# Residue swaps in a minibinder against a KH domain-containing protein

The target was a KH domain-containing protein from an Acidimicrobiaceae bacterium.

Target sequence: MSDEQDFNTVEPEPTQAINLLTYLGHSMVSANEAVEVEWTRTGNTVKFTVYVPSADMGKVIGKGGRIANAIRTLVRVAGAKDGVETSVEFSEAR

Starting binder: SRRRYVPSPPVRLPNGETVGRVRVVDESYEEALRSLKPDRAVARALYETGRALLRALREDGREGSRQYRAVARLVAAMRRALQ

This is the structural model for those sequences.
Amino acid sequence: MSDEQDFNTVEPEPTQAINLLTYLGHSMVSANEAVEVEWTRTGNTVKFTVYVPSADMGKVIGKGGRIANAIRTLVRVAGAKDGVETSVEFSEAR
Amino acid sequence: SRRRYVPSPPVRLPNGETVGRVRVVDESYEEALRSLKPDRAVARALYETGRALLRALREDGREGSRQYRAVARLVAAMRRALQ
């Protein structure tokens, strides 16, 4: 019974969206800082939370929120390839 | 510092949700971009949306930033995929 792998009931991760968001997320912080992306999938919906140091939050949000919105659009395009709907939140790193 | 990220295995919660986490401690490089394998329609959308993001970053005065360079690399990669 070593072949039963039901513990992973959501087989495909939203890999395109994850890879894109982690790539963009790292670009938004200082080179020596870590960025953390948490995702929660329910069915075909994936909620991302990107944890960003407070000092870098302005870079992420941008004037009028337009950088954050563009990132959300990019992730939505990538998520469509993964077969998922996405939302992206940006939070201060703990 | 050549590591791009340190992924954790996803965990299924009792309520049916699946949770995953990726911690990125190093520079994102061509490896991350190569892992994006979009079809032509997706590559076109990423290319056009990425260009819009470059314009927004430029308008915010960030043309010399790491952020601008990262998006420029994404745009270039998508342009190559469309050729």
């Amino acid at each position: 019974m070593s072949d039963e792998q039901d513990f992973n009931t959501v087989e495909p991760e939203p890999t395109q969206a994850i890879n894109l968001l982690t790539y963009l997320g790292h670009s938004m912080v200082s080179a020596n800082e870590a960025v953390e992306v948490e995702w929660t999938r329910t069915g075909n919906t994936v909620k991302f939370t990107v944890y960003v140091p407070s000092a870098d939050m302005g870079k992420v949000i941008g004037k009028g929120g337009r950088i954050a919105n563009a990132i959300r659009t990019l992730v939505r395009v990538a998520g469509a390839k993964d077969g998922v709907e996405t939302s992206v939140e940006f939070s201060e790193a703990r | 510092s050549r590591r791009r990220y340190v992924p954790s295995p996803p965990v299924r919660l009792p309520n049916g949700e699946t949770v995953g986490r990726v911690r990125v401690v190093d520079e994102s490089y061509e490896e991350a971009l190569r892992s994006l394998k979009p079809d032509r329609a997706v590559a076109r959308a990423l290319y056009e949306t990425g260009r819009a993001l470059l314009r927004a970053l430029r308008e915010d005065g960030r043309e010399g930033s790491r952020q601008y360079r990262a998006v420029a690399r994404l745009v270039a990669a998508m342009r190559r995929a469309l050729q």

All structures and outcomes below were computed predictions, and binding was never measured.

## 1. A70V

In the starting design, the first reference, binder A70 in helix 3 touched target Y23 and hydrogen-bonded to it through the backbone. A70V was predicted to be neutral and was not kept. Valine preserved both contacts and reached target S27, suggesting room for a slightly larger side chain.

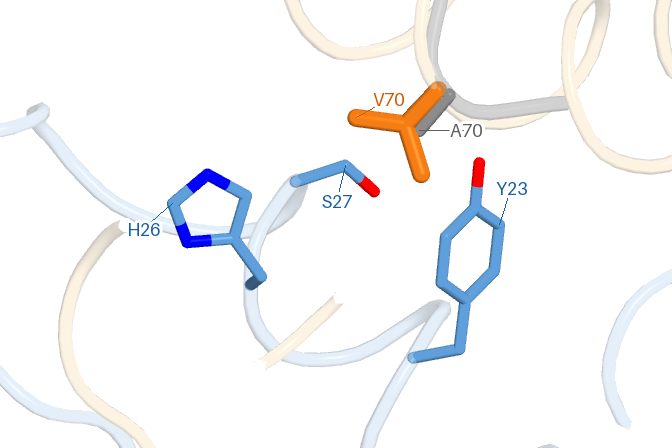
A70V beside target Y23, H26 and S27, with the old side chain gray, the new one orange and target residues blue. In every panel, a dashed line is a polar contact in that particular model; the text counts only contacts that most of the models share.

## 2. R12L

Binder R12, in strand 1, had no consistent contact with the target. R12L left predicted affinity about level, so the reference stood. Leucine found no partner either, which probably explained the indifference.

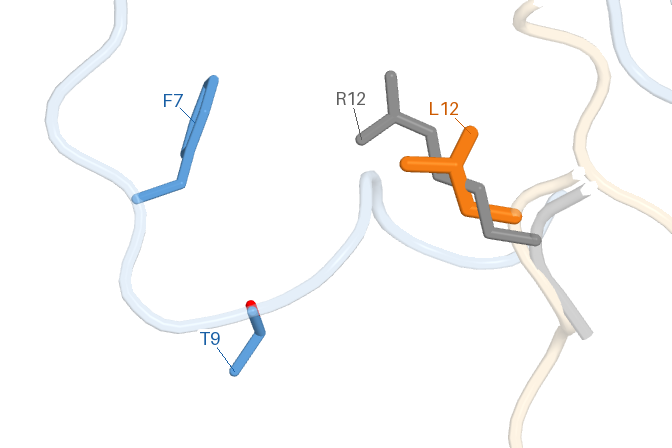
R12L with target F7 and T9.

## 3. V19S

V19S altered a residue in binder strand 2 that rested against target T40. The candidate was a comparable predicted binder and was set aside. Serine hydrogen-bonded to the backbone of target W39, perhaps offsetting the lost packing.

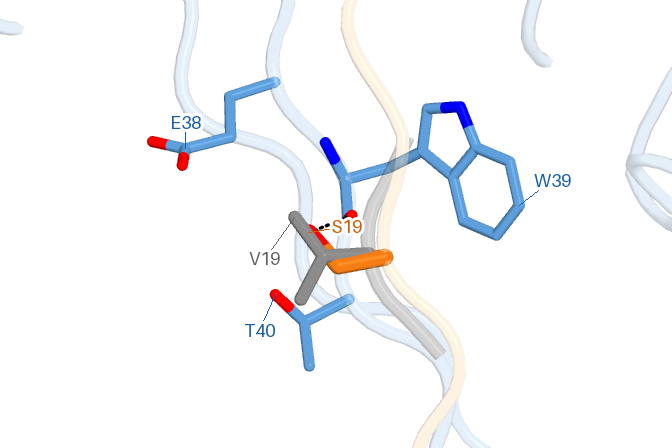
V19S with target E38, W39 and T40.

## 4. L57V+R66N+Q67N

Binder L57 in helix 2 touched target I67. In helix 3, binder R66 hydrogen-bonded to target H26 and V29 and touched A31, while binder Q67 met target M28 and the K59 backbone. The combined swaps were predicted to weaken binding greatly and were discarded.

Binder V57 still touched target I67, and N67 kept the backbone bond but lost target M28. N66 disengaged, probably because asparagine lacks arginine's reach, although no swap was tested alone.

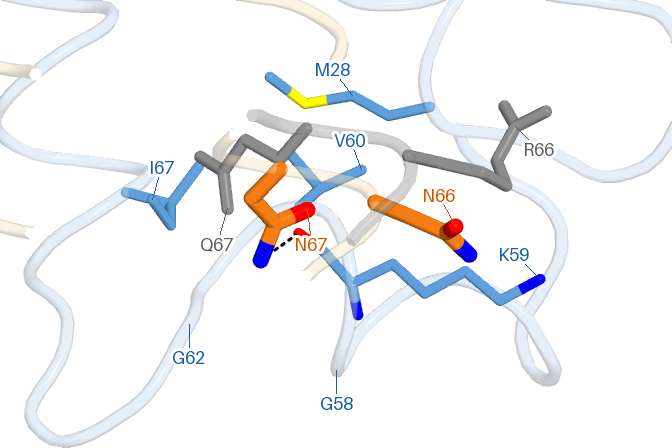
Q67N and R66N near target M28, K59 and I67, with the old binder superimposed on the new pose.

## 5. S28N+Q67A

Binder S28 in helix 1 had no stable partner, whereas binder Q67 touched target M28 and bonded to the K59 backbone. With S28N+Q67A, predicted affinity increased, and this candidate became the reference.

Binder N28 remained unengaged and A67 retained target M28. Binder L57 now also reached M28, and binder R62 took over the backbone bond. The smaller alanine may have let its neighbors settle closer, but the two swaps were not separated.

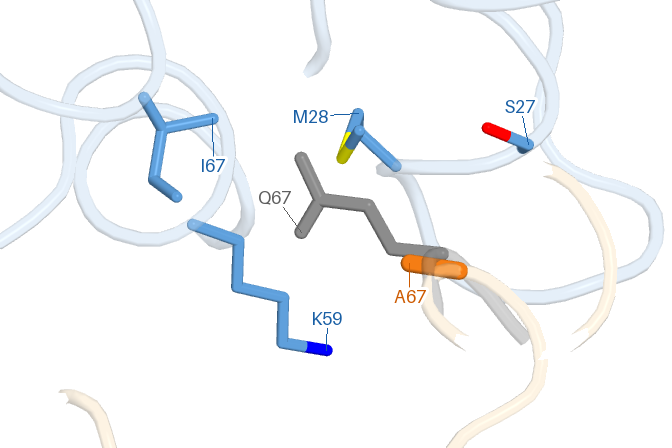
Q67A with target S27, M28, K59 and I67.

## 6. A56R

Binder A56 in helix 2 only grazed target R66 and I67. A56R made little difference to predicted binding and was dropped. Arginine lay against target R66, but the contact between binder L57 and target M28 disappeared, as did binder D60's bond to target K63, possibly cancelling any gain.

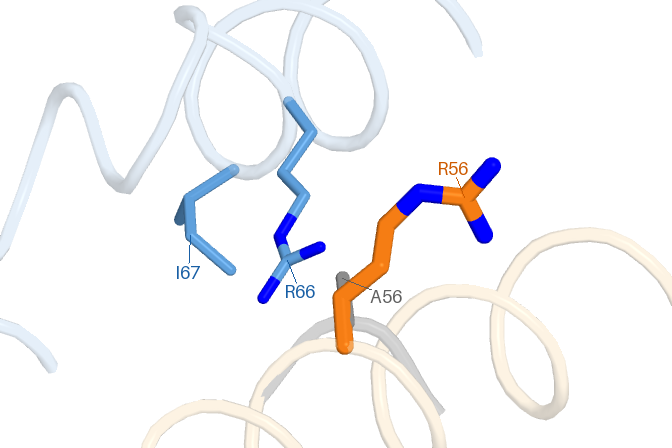
A56R with target R66 and I67.

## 7. L46V

L46V shortened a side chain in binder helix 2 that contacted target L74 and V77. Predicted affinity held steady, and leucine stayed. Valine reached the same pair, so this hydrophobic patch apparently accepted either size.

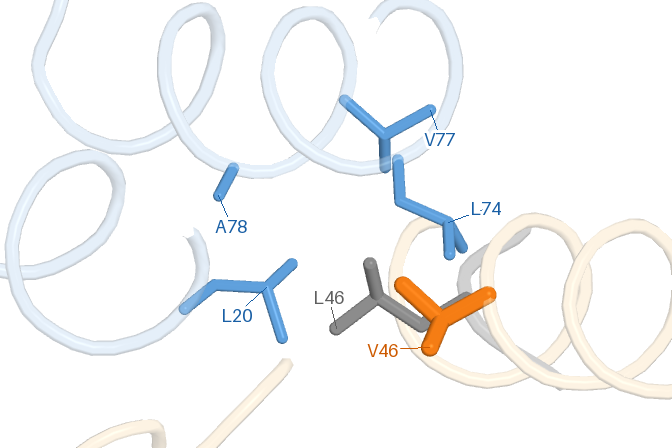
L46V with target L20, L74, V77 and A78.

## 8. N28S+T49L

This candidate reverted the unengaged binder N28 and replaced binder T49, which sat in helix 2 against target T73 and L74. The pair was predicted to be neutral and was not adopted. Leucine kept threonine's partners and serine had none, hinting that position 28 had contributed little in candidate 5.

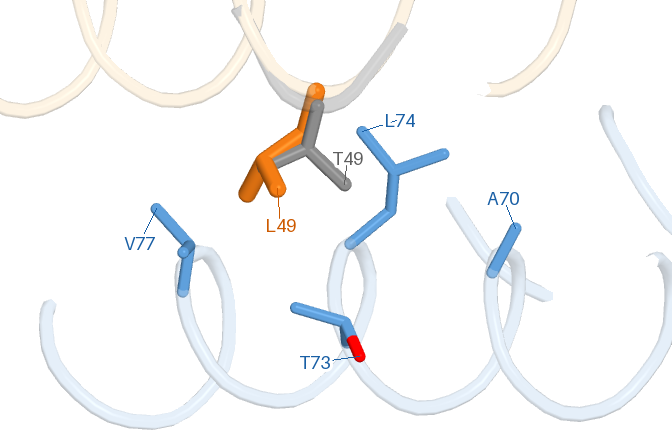
T49L with target A70, T73, L74 and V77.

## 9. V24I+L33E+T49D

Binder V24 in strand 2 paired with the backbone of target V35 and touched T22 and H26. Binder L33 in helix 1 met target Y23, and binder T49 met target T73 and L74. Swapping all three left predicted binding similar and the reference unchanged.

Isoleucine and aspartate maintained their positions' contacts, while glutamate lost target Y23. That contact seemed dispensable, unless other changes compensated.

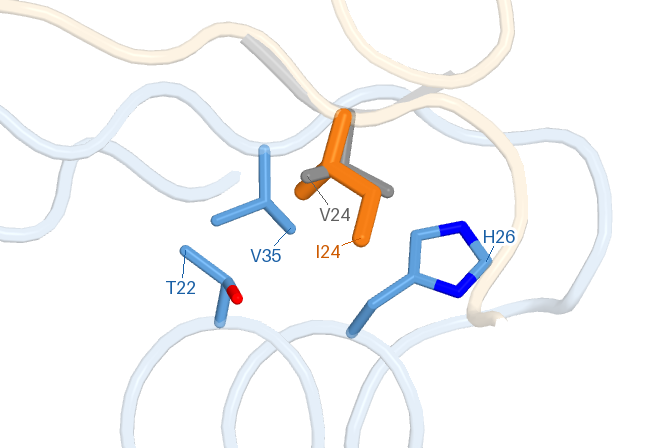
V24I with target T22, H26 and V35.

## 10. Y29S

Y29S removed a ring in binder helix 1 that leaned on target Y23. The swap was predicted to be neutral and was left out. Serine still touched Y23, suggesting that an aromatic side chain was not required.

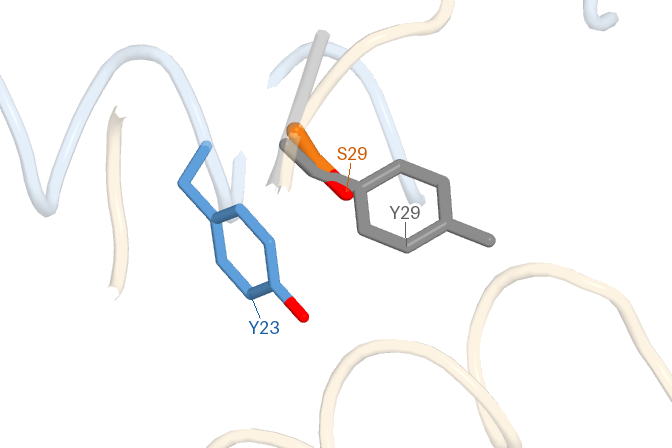
Y29S with target Y23.

## 11. R23F+T49M

Binder R23 in strand 2 brushed target A34, V35 and E36, and binder T49 contacted target T73 and L74. R23F+T49M was neither a better nor a poorer predicted binder, so the reference remained. Phenylalanine lay against target E36 and methionine additionally reached target V77, but the extra packing apparently added little.

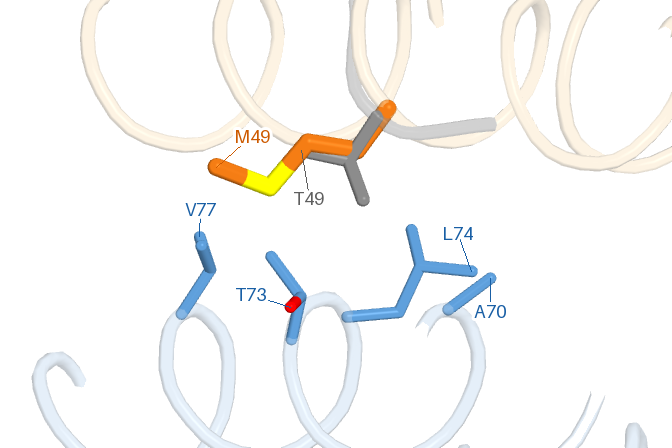
T49M with target A70, T73, L74 and V77.

## 12. Y5V+R23L

Binder loop residue Y5 had no persistent contact, and binder R23 only skimmed target A34 through E36. Predicted affinity hardly moved with Y5V+R23L, and neither swap was retained. Valine stayed unengaged and leucine touched target E36, again suggesting that position 23 did not need a charge.

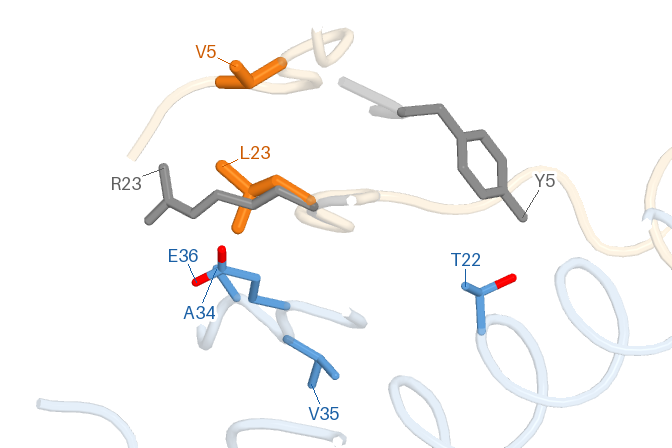
R23L and Y5V with target T22, A34, V35 and E36.

## 13. R2T+E17T+V19F

Binder loop residue R2 lacked a regular partner. In strand 2, binder E17 touched target T40 and hydrogen-bonded to T42, while binder V19 grazed target W39 and T40. The three swaps were together predicted to be neutral and were not carried forward.

Binder T2 remained free, T17 preserved the hydrogen bond, and F19 met target E38. These strand positions appeared tolerant of different side chains.

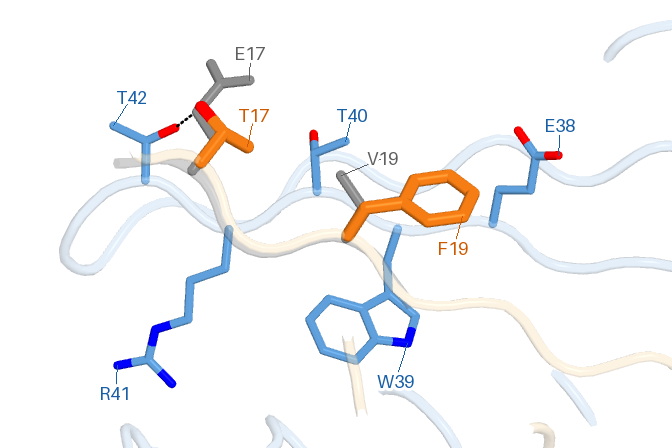
E17T and V19F with target E38 through T42.

## 14. G20R+A45K+R66Q

Binder G20 in strand 2 paired with the backbone of target W39, and binder A45 in helix 2 touched target V77. Binder R66 bonded to the backbones of target H26 and V29 and touched S27 and A31. The candidate roughly matched the reference in predicted binding and did not replace it.

Binder R20 kept the pairing and packed against target W39, while K45 retained target V77. Binder Q66 bonded to the backbones of target H26 and S27, suggesting that a sufficiently long, uncharged donor could stand in for arginine.

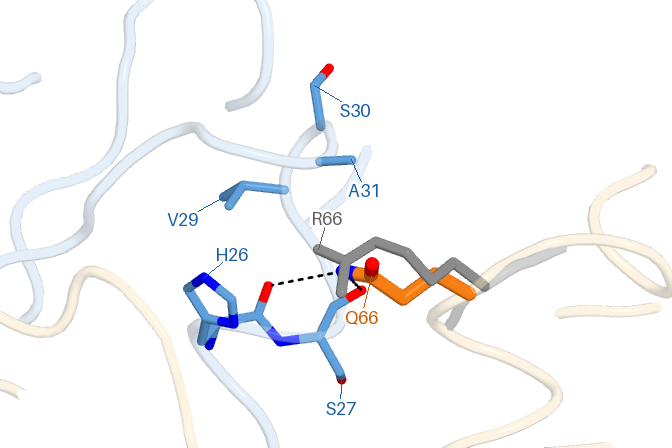
R66Q with target H26, S27, V29 and A31.

## 15. T49R

Binder T49, still against target T73 and L74, was next swapped alone. T49R was predicted to strengthen binding and entered the reference.

Arginine had the same partners and formed no salt bridge. Elsewhere, binder Y5 gained hydrogen bonds to target N19 and T22, and packing around target W39 shifted. Leucine, aspartate and methionine had also kept threonine's partners in neutral candidates, so local contacts did not explain the gain.

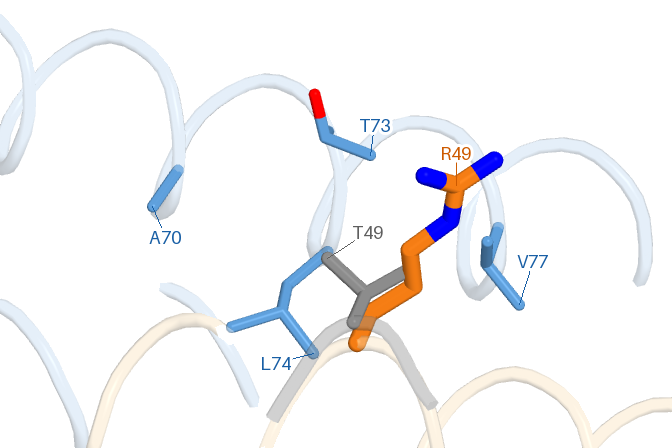
T49R with target A70, T73, L74 and V77.

## 16. V22I+Y29L+K37D

Binder V22 in strand 2 paired with the backbone of target V37 and touched W39. Binder Y29 contacted target Y23, H26 and S27, and the backbone of binder loop residue K37 bonded to target Q16. The combination was predicted to boost binding and became the reference.

Isoleucine kept the pairing but packed against target V37, and leucine retained tyrosine's partners. Binder D37 added a backbone hydrogen bond to target K81, whose positive charge may favor aspartate over lysine nearby. No single swap could be credited.

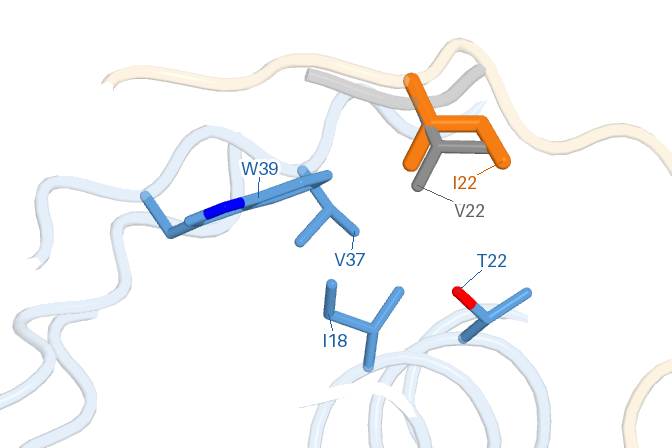
V22I with target I18, T22, V37 and W39.

## 17. L29W+R66L+A70L

Binder L29 touched target Y23, H26 and S27, and binder A70 also met Y23. Binder R66 hydrogen-bonded to target H26, S27 and V29. With all three replaced, predicted affinity decreased sharply, and the reference was kept.

Tryptophan lost target S27, binder L70 gained it, and L66 made no lasting contact. Leucine's side chain cannot donate hydrogen bonds, and the parallel with candidate 4 pointed to position 66, though crowding around target Y23 could also have contributed.

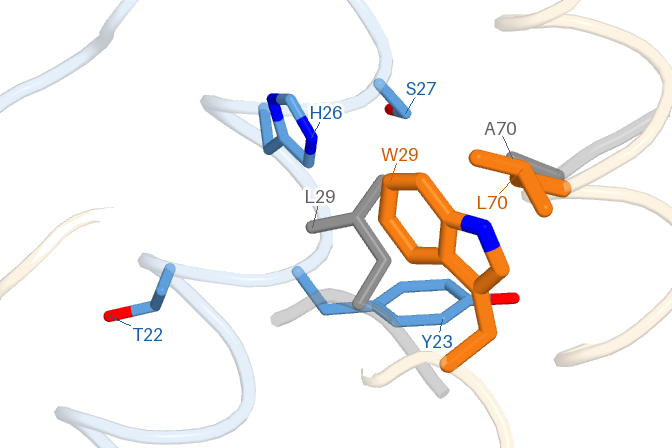
L29W and A70L with target T22, Y23, H26 and S27.

## 18. R3A+D26E+D60E

Binder loop residue R3 was unengaged, and binder D26 in helix 1 touched target A31. Binder D60 in helix 2 bonded to the backbone of target K63 and formed a salt bridge with target R66. The swaps were predicted to be neutral and were not taken up.

Binder A3 stayed free and E26 made only glancing contact. E60 kept the backbone bond but exchanged the salt bridge for packing against target G62 and I67, possibly an even trade.

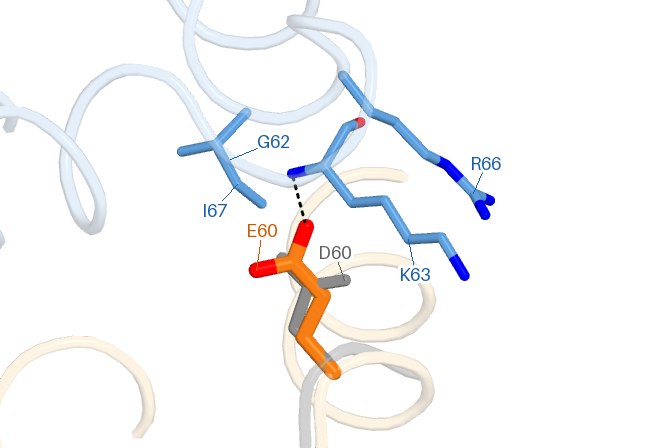
D60E with target G62, K63, R66 and I67.

## Final design and predicted preferences

Candidate 16 was the best design and a far better predicted binder than the start. It carried V22I+S28N+Y29L+K37D+T49R+Q67A, and its interface was modelled with confidence.

Final binder: SRRRYVPSPPVRLPNGETVGRIRVVDENLEEALRSLDPDRAVARALYERGRALLRALREDGREGSRAYRAVARLVAAMRRALQ

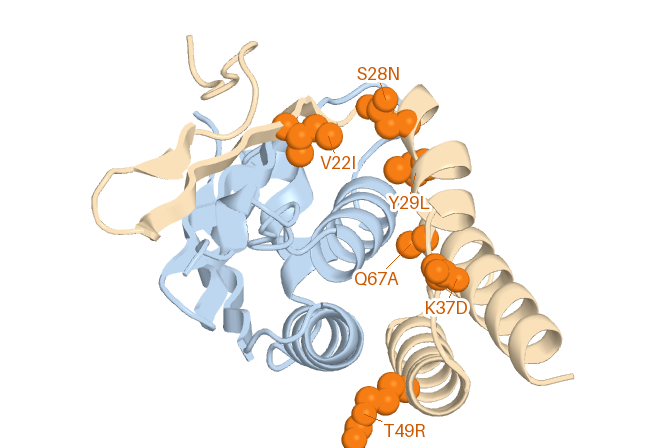
The final complex, with the target pale blue, the binder pale orange and side chains that differ from the start as orange spheres.

The predictions favored a binder strand whose positions 18, 20, 22 and 24 paired with the backbones of target R41, W39, V37 and V35, with valine or isoleucine at 22 and 24. Aliphatic side chains at binder 46, 53 and 57 covered target V77, L74, I67 and M28, while acidic residues at binder 59 and 60 met target R66.

Arginine at binder 49 was the only swap predicted to be beneficial on its own. Alanine at 67, isoleucine at 22, leucine at 29 and aspartate at 37 were favored within combinations.

Binder position 66 appeared to need a long hydrogen-bond donor, arginine or possibly glutamine, to reach the target backbone around H26. The predictions argued against short or nonpolar residues there, since both large losses included one, albeit alongside other swaps. Extra packing alone, as at binder 23, 56 or 70, brought no predicted benefit.